Mutating a minibinder against a Microvirga DUF465 protein

The target is a DUF465 domain-containing protein from Microvirga. Its binding site is mostly helical, a strip of hydrophobic side chains bordered by polar and charged ones.

Target sequence: MSVFEIDTSRTALEETHSQAPALKIIYQSLLTTLTNLDFAYEREREQLNSSSMKPKERTRALGLLRENHRERRAPYLRQLAILQERLHR

Starting binder, 93 residues: SPTLKEIMKIEEETQELAKSPASEEEIEVAEILIEQLKSLKKMLKRELKRAKAEGSEESKKEVEELEDMITKIDTLLVMLRDILKEKKREMRQ

The two are predicted to dock like this:
């Protein structure tokens, strides 16, 4: 029994565990959701910019929109970072 | 709403998780979904407090929608916690 055979067996087992299809699926799901959040934010920002809202009210609404967007992204960014580490990327 | 779409996507993922065999990966997925729902609920509760303080007729509709989303999140959290307990039990056998 050689080290190569043992390493091949360990590598195959590790690849099976690292293939983690459930974790890869959720990773792609989180990335897709984050991308959609960013697109929605840009659309909402454009709607506010083109609205008939008074300038002071529009500036406030844009600030709230930006801060809410930052807060909505944060858990996705955190989870994606954890998953990248877990998936050995 | 984009937030409702997020909740519905998590609901679909929860239903798929309930059907899958137990594994360490499925436990990790359940924990990820739980944390996502807790973060969404925290944000929605803050929005709910703001909408209630506003008190307008427009805000009454917003309050109802936010409360419905929080209720759906709480239901999913109960489901996920039960799924997590069952998968952990299966892994010990």
């Amino acid at each position: 029994m050689s080290v190569f055979e043992i390493d091949t067996s360990r590598t195959a087992l590790e690849e099976t565990h690292s293939q983690a299809p459930a974790l890869k699926i959720i990773y792609q799901s989180l990335l897709t959701t984050l991308t959609n959040l960013d697109f929605a934010y840009e659309r909402e920002r454009e709607q506010l910019n083109s609205s008939s809202m008074k300038p002071k009210e529009r500036t406030r609404a844009l600030g709230l929109l930006r801060e809410n967007h930052r807060e909505r992204r944060a858990p996705y960014l955190r989870q994606l970072a954890i998953l990248q580490e877990r998936l050995h990327r | 709403s984009p937030t409702l779409k997020e909740i519905m996507k998590i609901e679909e993922e929860t239903q798929e998780l309930a059907k899958s065999p137990a594994s360490e990966e499925e436990i990790e997925v359940a924990e990820i979904l739980i944390e996502q729902l807790k973060s969404l609920k925290k944000m929605l509760k803050r929005e709910l407090k703001r909408a209630k303080a506003e008190g307008s007729e427009e805000s009454k509709k917003e309050v109802e929608e936010l409360e419905d989303m929080i209720t759906k999140i709480d239901t999913l959290l109960v489901m996920l916690r039960d799924i997590l307990k069952e998968k952990k039990r299966e892994m010990r056998q």

Nothing here is measured in an assay: all structures and effects on binding are computed.

At the start, the binder's first helix meets target Ser29, Thr33, Arg72 and Tyr76. Its second runs from target Leu23 and Arg86, past Ile26 and Leu30, to Glu71. Each mutant is made from the parent, the best binder so far, and compared with it.

The Glu25→Gln + Ile32→Leu mutant is predicted to be a far weaker binder than the parent. In the parent's second helix, Glu25 rests against target Ala20, Ala22 and Leu23, while Ile32 sits among target Ile26, Leu30, Gln79 and Leu83. The mutant cannot be placed reliably, and the effects of lost charge and altered branching cannot be separated. Neither mutation is kept.

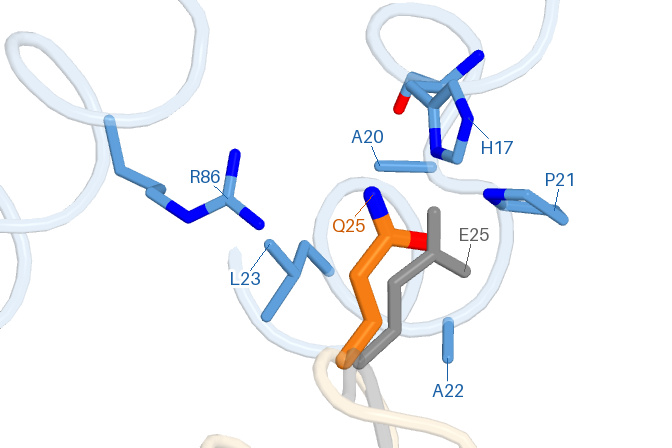
Glu25→Gln laid onto the parent's pose near target Ala20, Ala22 and Leu23, with the old side chain gray, the new one orange and target residues blue. Here and below, any dashes link polar atoms that lie close in one sampled model; a bond that most other predictions lack is treated as absent in the text.

The Glu6→Asn mutant's modelled affinity is far lower than the parent's. Glu6, in the binder's first helix, lies against target Thr33 and Tyr76, hydrogen-bonds to that tyrosine and forms a salt bridge with target Arg72. Asparagine is shorter and neutral, so it probably cannot maintain this network. No dependable pose emerges, and Glu6 stays.

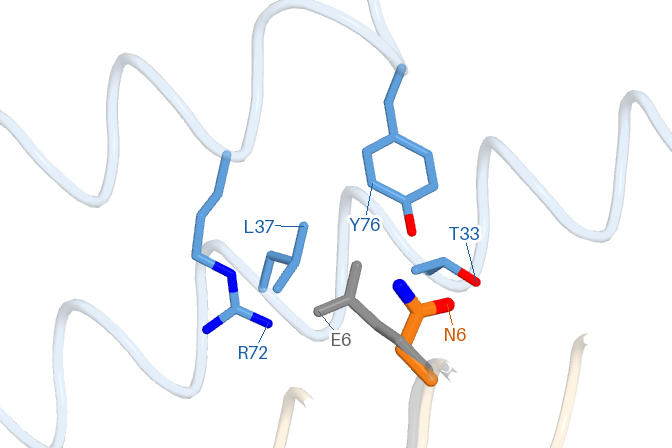
Glu6→Asn laid onto the parent's pose near target Thr33, Arg72 and Tyr76.

Under Ser39→His + Glu47→Asp, predicted affinity moves sharply upward. In the second helix, histidine keeps serine's contact with target Pro75 and, with its longer reach, adds a hydrogen bond to the backbone of target Glu71. Binder position 47 has no lasting target contact before or after. Histidine is the likelier cause, though neither mutation is tested alone. This mutant becomes the parent.

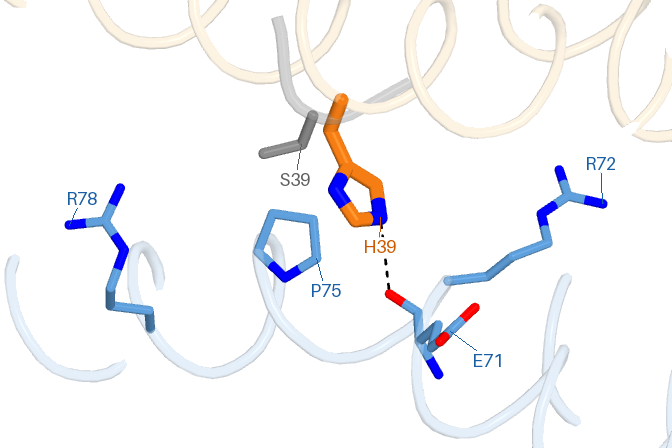
Ser39→His beside target Glu71, Arg72, Pro75 and Arg78.

Set against the new parent, the Ile32→Val mutant is expected to bind more weakly. Valine still touches target Ile26 and Leu30 and keeps a backbone hydrogen bond to target Gln79, but loses the packing against Gln79 and Leu83. One carbon smaller, it seems to underfill the space. Ile32 stays.

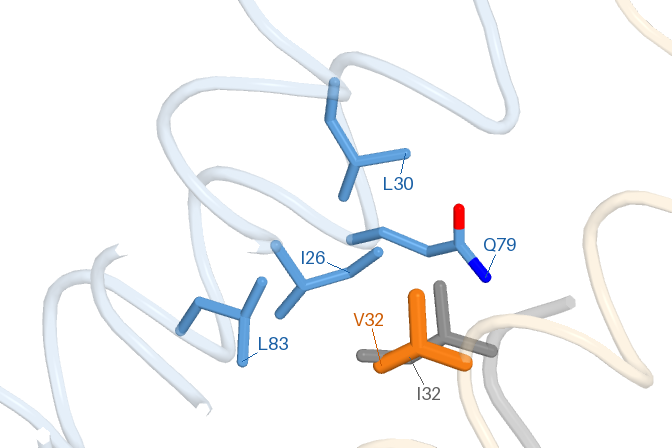
Ile32→Val among target Ile26, Leu30, Gln79 and Leu83.

With Leu33→Phe, the binder's modelled hold on the target loosens greatly. Leu33, in the second helix, only grazes target Ile26, and the mutant has no reliable pose. So light a contact explains little, although a rigid ring might crowd the interface or the binder's own helices. The parent stands.

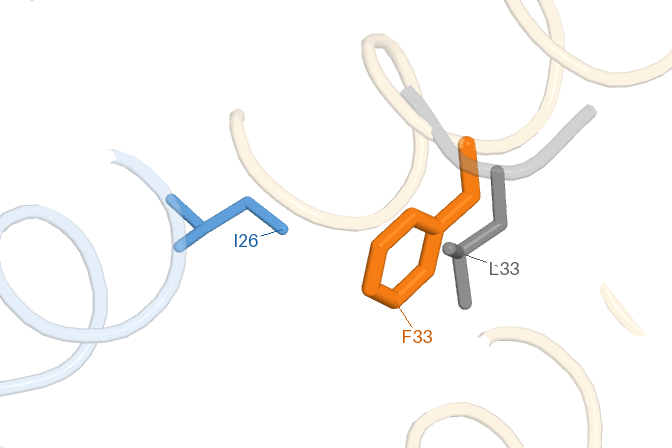
Leu33→Phe next to target Ile26.

With Leu40→Phe, computed binding comes out far weaker than for the parent. Two turns along the same helix, Leu40 just brushes target Arg72. Again the mutant cannot be placed with confidence, and the ring may be too bulky for the space leucine occupies. Leu40 is retained.

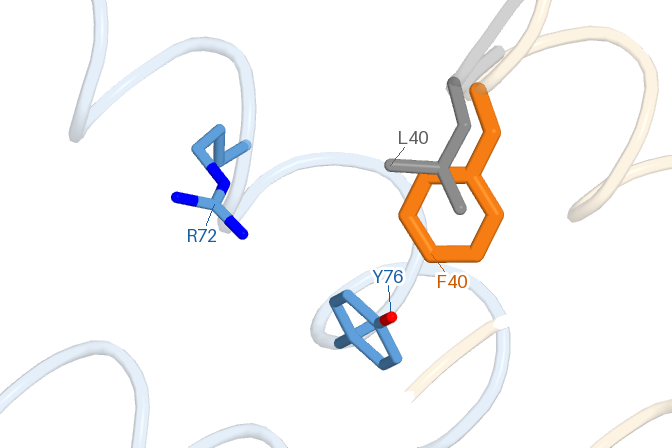
Leu40→Phe near target Arg72 and Tyr76.

The Leu33→Lys mutant is predicted to be a weaker binder than the parent. Lysine skims target Ile26 as leucine does, but binder Glu35 loses a hydrogen bond to target Gln79. Since both a ring and a charge fare poorly here, leucine may support the interface indirectly by packing the binder's helices together. It stays.

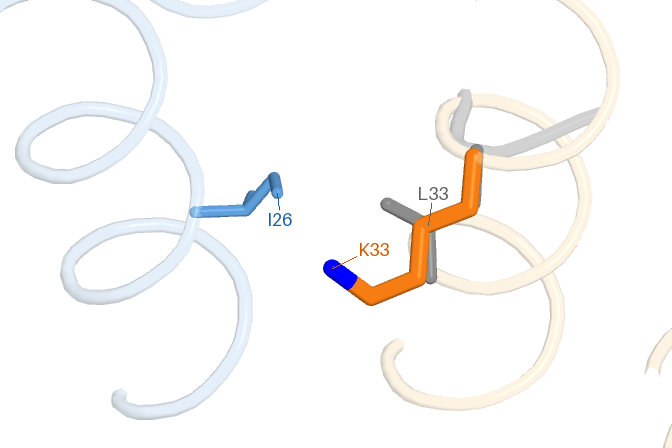
Leu33→Lys next to target Ile26.

The predicted affinity of Glu13→Leu + Glu28→Asp is far lower than the parent's. Binder Glu13, in the first helix, hydrogen-bonds to target Ser29, while Glu28, in the second, touches target Leu23 and pairs with target Arg86. Leucine's side chain cannot hydrogen-bond and aspartate has less reach, so either could be responsible. The mutant has no trustworthy pose and is dropped.

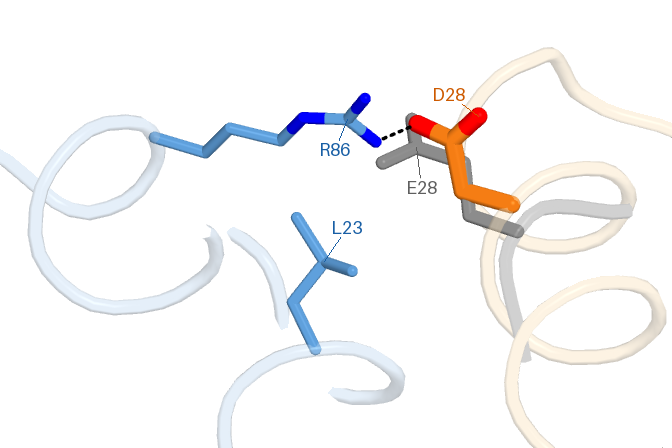
Glu28→Asp beside target Leu23 and Arg86.

Under Glu13→Gln, modelled affinity moves downward. Glutamine preserves the hydrogen bond to target Ser29, yet binder Lys9 loses its hydrogen bonds to target Ser29 and Thr33. The glutamate's charge may hold that lysine, one helical turn away, in position, which is a reason to inspect a mutation's neighbours too. Glu13 stays.

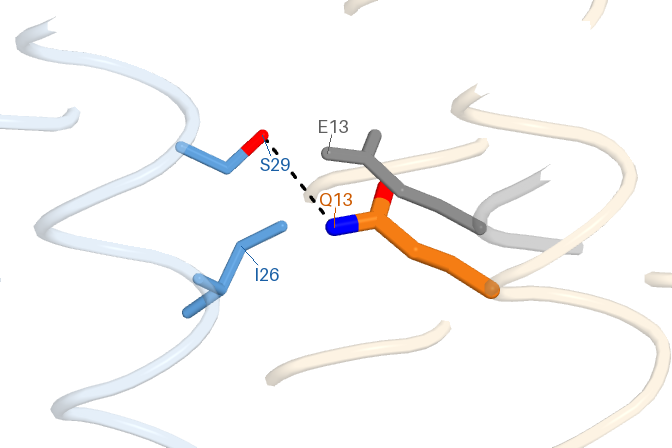
Glu13→Gln near target Ile26 and Ser29.

Compared with the parent, the Glu25→Asp mutant is expected to bind more tightly. The parent's glutamate lies against target Ala20 and Leu23, whereas aspartate touches only Leu23. The negative charge survives on a shorter side chain, but the contacts do not explain the gain. Asp25 is carried forward.

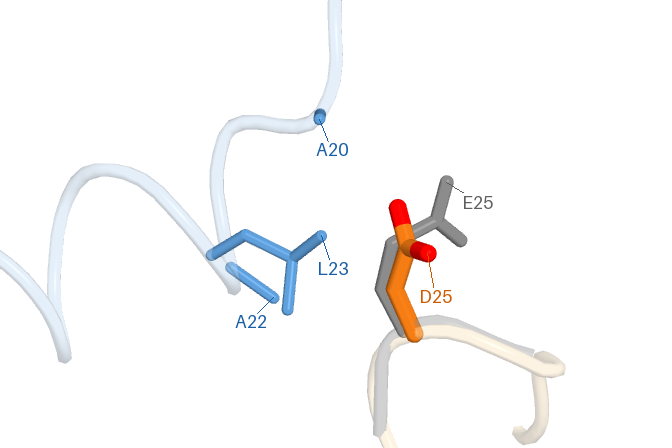
Glu25→Asp beside target Ala20, Ala22 and Leu23.

With Ile32→Val + Glu35→His, the predicted hold on the target loosens greatly. Of isoleucine's four target partners, valine keeps only Gln79. One turn along the binder, Glu35 has a salt bridge to target Arg78 and a hydrogen bond to Gln79; histidine gives up both to lean on target Pro75 and Gln79. Losing hydrophobic and polar contacts together plausibly accounts for the large drop. Both mutations are discarded.

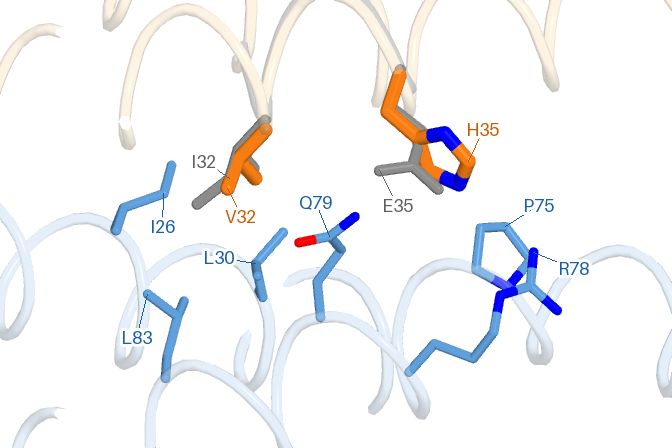
Ile32→Val + Glu35→His with target Ile26, Leu30, Pro75, Arg78, Gln79 and Leu83.

With Glu28→Phe, computed binding comes out stronger than for the parent. Glutamate touches target Leu23 and forms a salt bridge with target Arg86. The ring lies against both and also reaches target Ile82 and Leu83, a hydrophobic patch that suits it. Binder Asp25 takes over the salt bridge, so the extra packing apparently costs no charge pair, although binder Ile32 loses touch with target Leu30. This mutant becomes the parent.

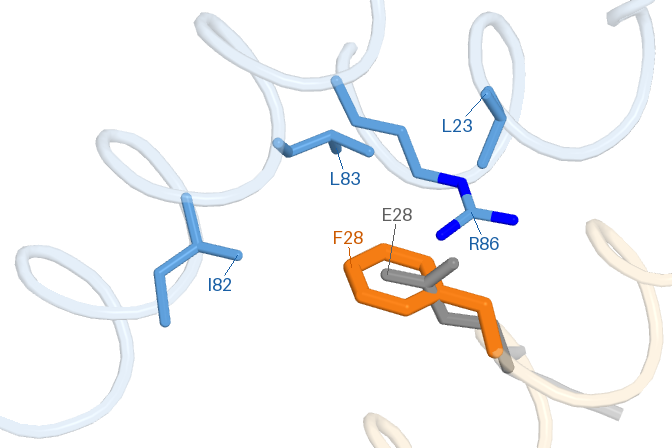
Glu28→Phe among target Leu23, Ile82, Leu83 and Arg86.

The Leu17→Glu mutant is predicted to be a far weaker binder than the parent. Leu17, in the first helix, makes no persistent target contact, and the mutant has no dependable pose, so contacts offer no explanation. A charge here may disturb the binder's own hydrophobic packing. Leu17 stays.

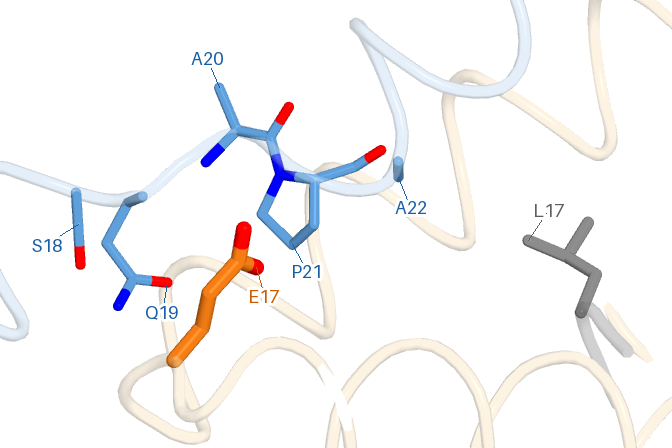
Leu17→Glu laid onto the parent's pose near target Gln19, Ala20, Pro21 and Ala22.

The Glu6→Tyr mutant's modelled affinity is far lower than the parent's. Tyrosine still rests on target Thr33 and Tyr76, but the salt bridge to Arg72 and hydrogen bond to Tyr76 disappear, as do hydrogen bonds from binder Thr3 and Lys9. Binder His39 and Asp47 form new links to target Arg72, evidently without compensating. Together with the asparagine result, this suggests the acidic group matters. Glu6 stays.

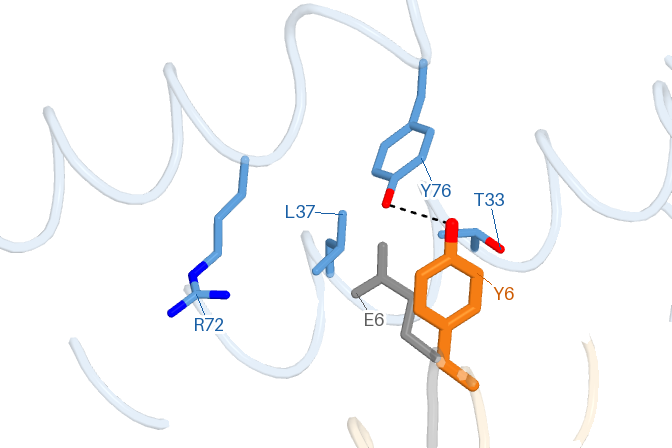
Glu6→Tyr with target Thr33, Leu37, Arg72 and Tyr76.

Under Asp25→His, predicted affinity moves downward. Histidine touches target Ala20 as well as Leu23 but forfeits the salt bridge to target Arg86, and binder Met43 loses contact with target Glu71. With phenylalanine now at binder position 28, the arginine probably relies on Asp25 for a negative partner. The parent is unchanged.

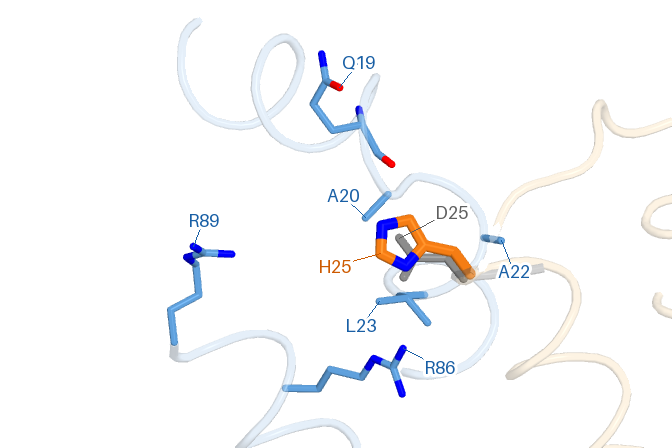
Asp25→His near target Ala20, Leu23 and Arg86.

Against the parent, the Val29→Ser + Leu33→Glu mutant is expected to bind far more weakly. Binder Val29 nestles against target Ala22 and Ile26, which serine hardly reaches, while glutamate at binder position 33 meets Ile26 more fully than leucine does. Binder His39 gains contacts with target Arg72 and Tyr76, but binder Glu6 loses its salt bridge and its packing against Tyr76, and binder Ile32 its backbone hydrogen bond. The two polar residues together may shift how the binder sits. Neither is kept.

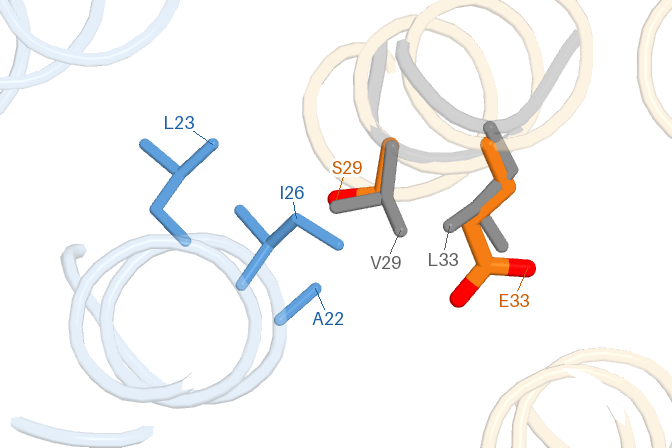
Val29→Ser + Leu33→Glu beside target Ala22, Leu23 and Ile26.

The best design overall carries Glu25→Asp + Glu28→Phe + Ser39→His + Glu47→Asp. It is predicted to bind far more strongly than the starting binder, with a confidently modelled interface.

Final sequence: SPTLKEIMKIEEETQELAKSPASEDEIFVAEILIEQLKHLKKMLKRDLKRAKAEGSEESKKEVEELEDMITKIDTLLVMLRDILKEKKREMRQ

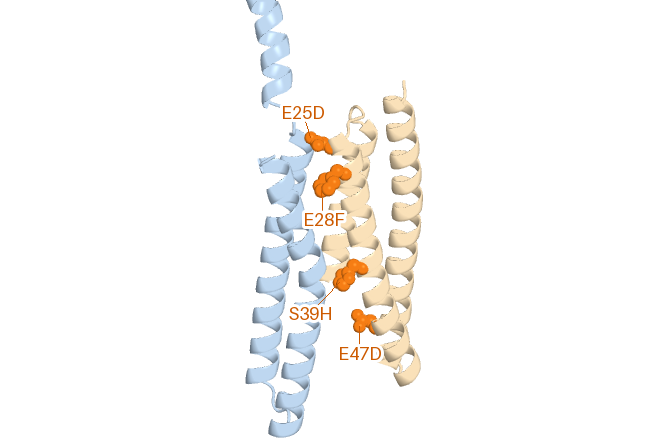
The whole final complex, with the target pale blue, the binder pale orange and the side chains that differ from the start as orange spheres.

Against this target, the predictions favor hydrophobic packing framed by matched charges. On the binder's second helix, that means an aromatic ring at 28 for target Leu23, Ile82 and Leu83, valine at 29 for target Ala22 and Ile26, and isoleucine at 32 for target Ile26 and Gln79. Around these, they favor a short acid at 25 for target Arg86, glutamate at 35 for target Arg78, and histidine at 39 for the backbone of target Glu71. The evidence at 29, 35 and 39 comes only from paired mutations. Binder Gln36, Met43 and Arg46 also line the interface but are untested.

On the first helix, the predictions favor an intact polar network: binder Glu6 facing target Arg72 and Tyr76, and binder Lys9 and Glu13 facing target Ser29. They argue against removing the negative charge at binder positions 6, 13 or 25, or shrinking position 32. They also disfavor a charge at binder Leu17 or Leu33 and a bulky ring at Leu33 or Leu40, even though these leucines touch the target little or not at all.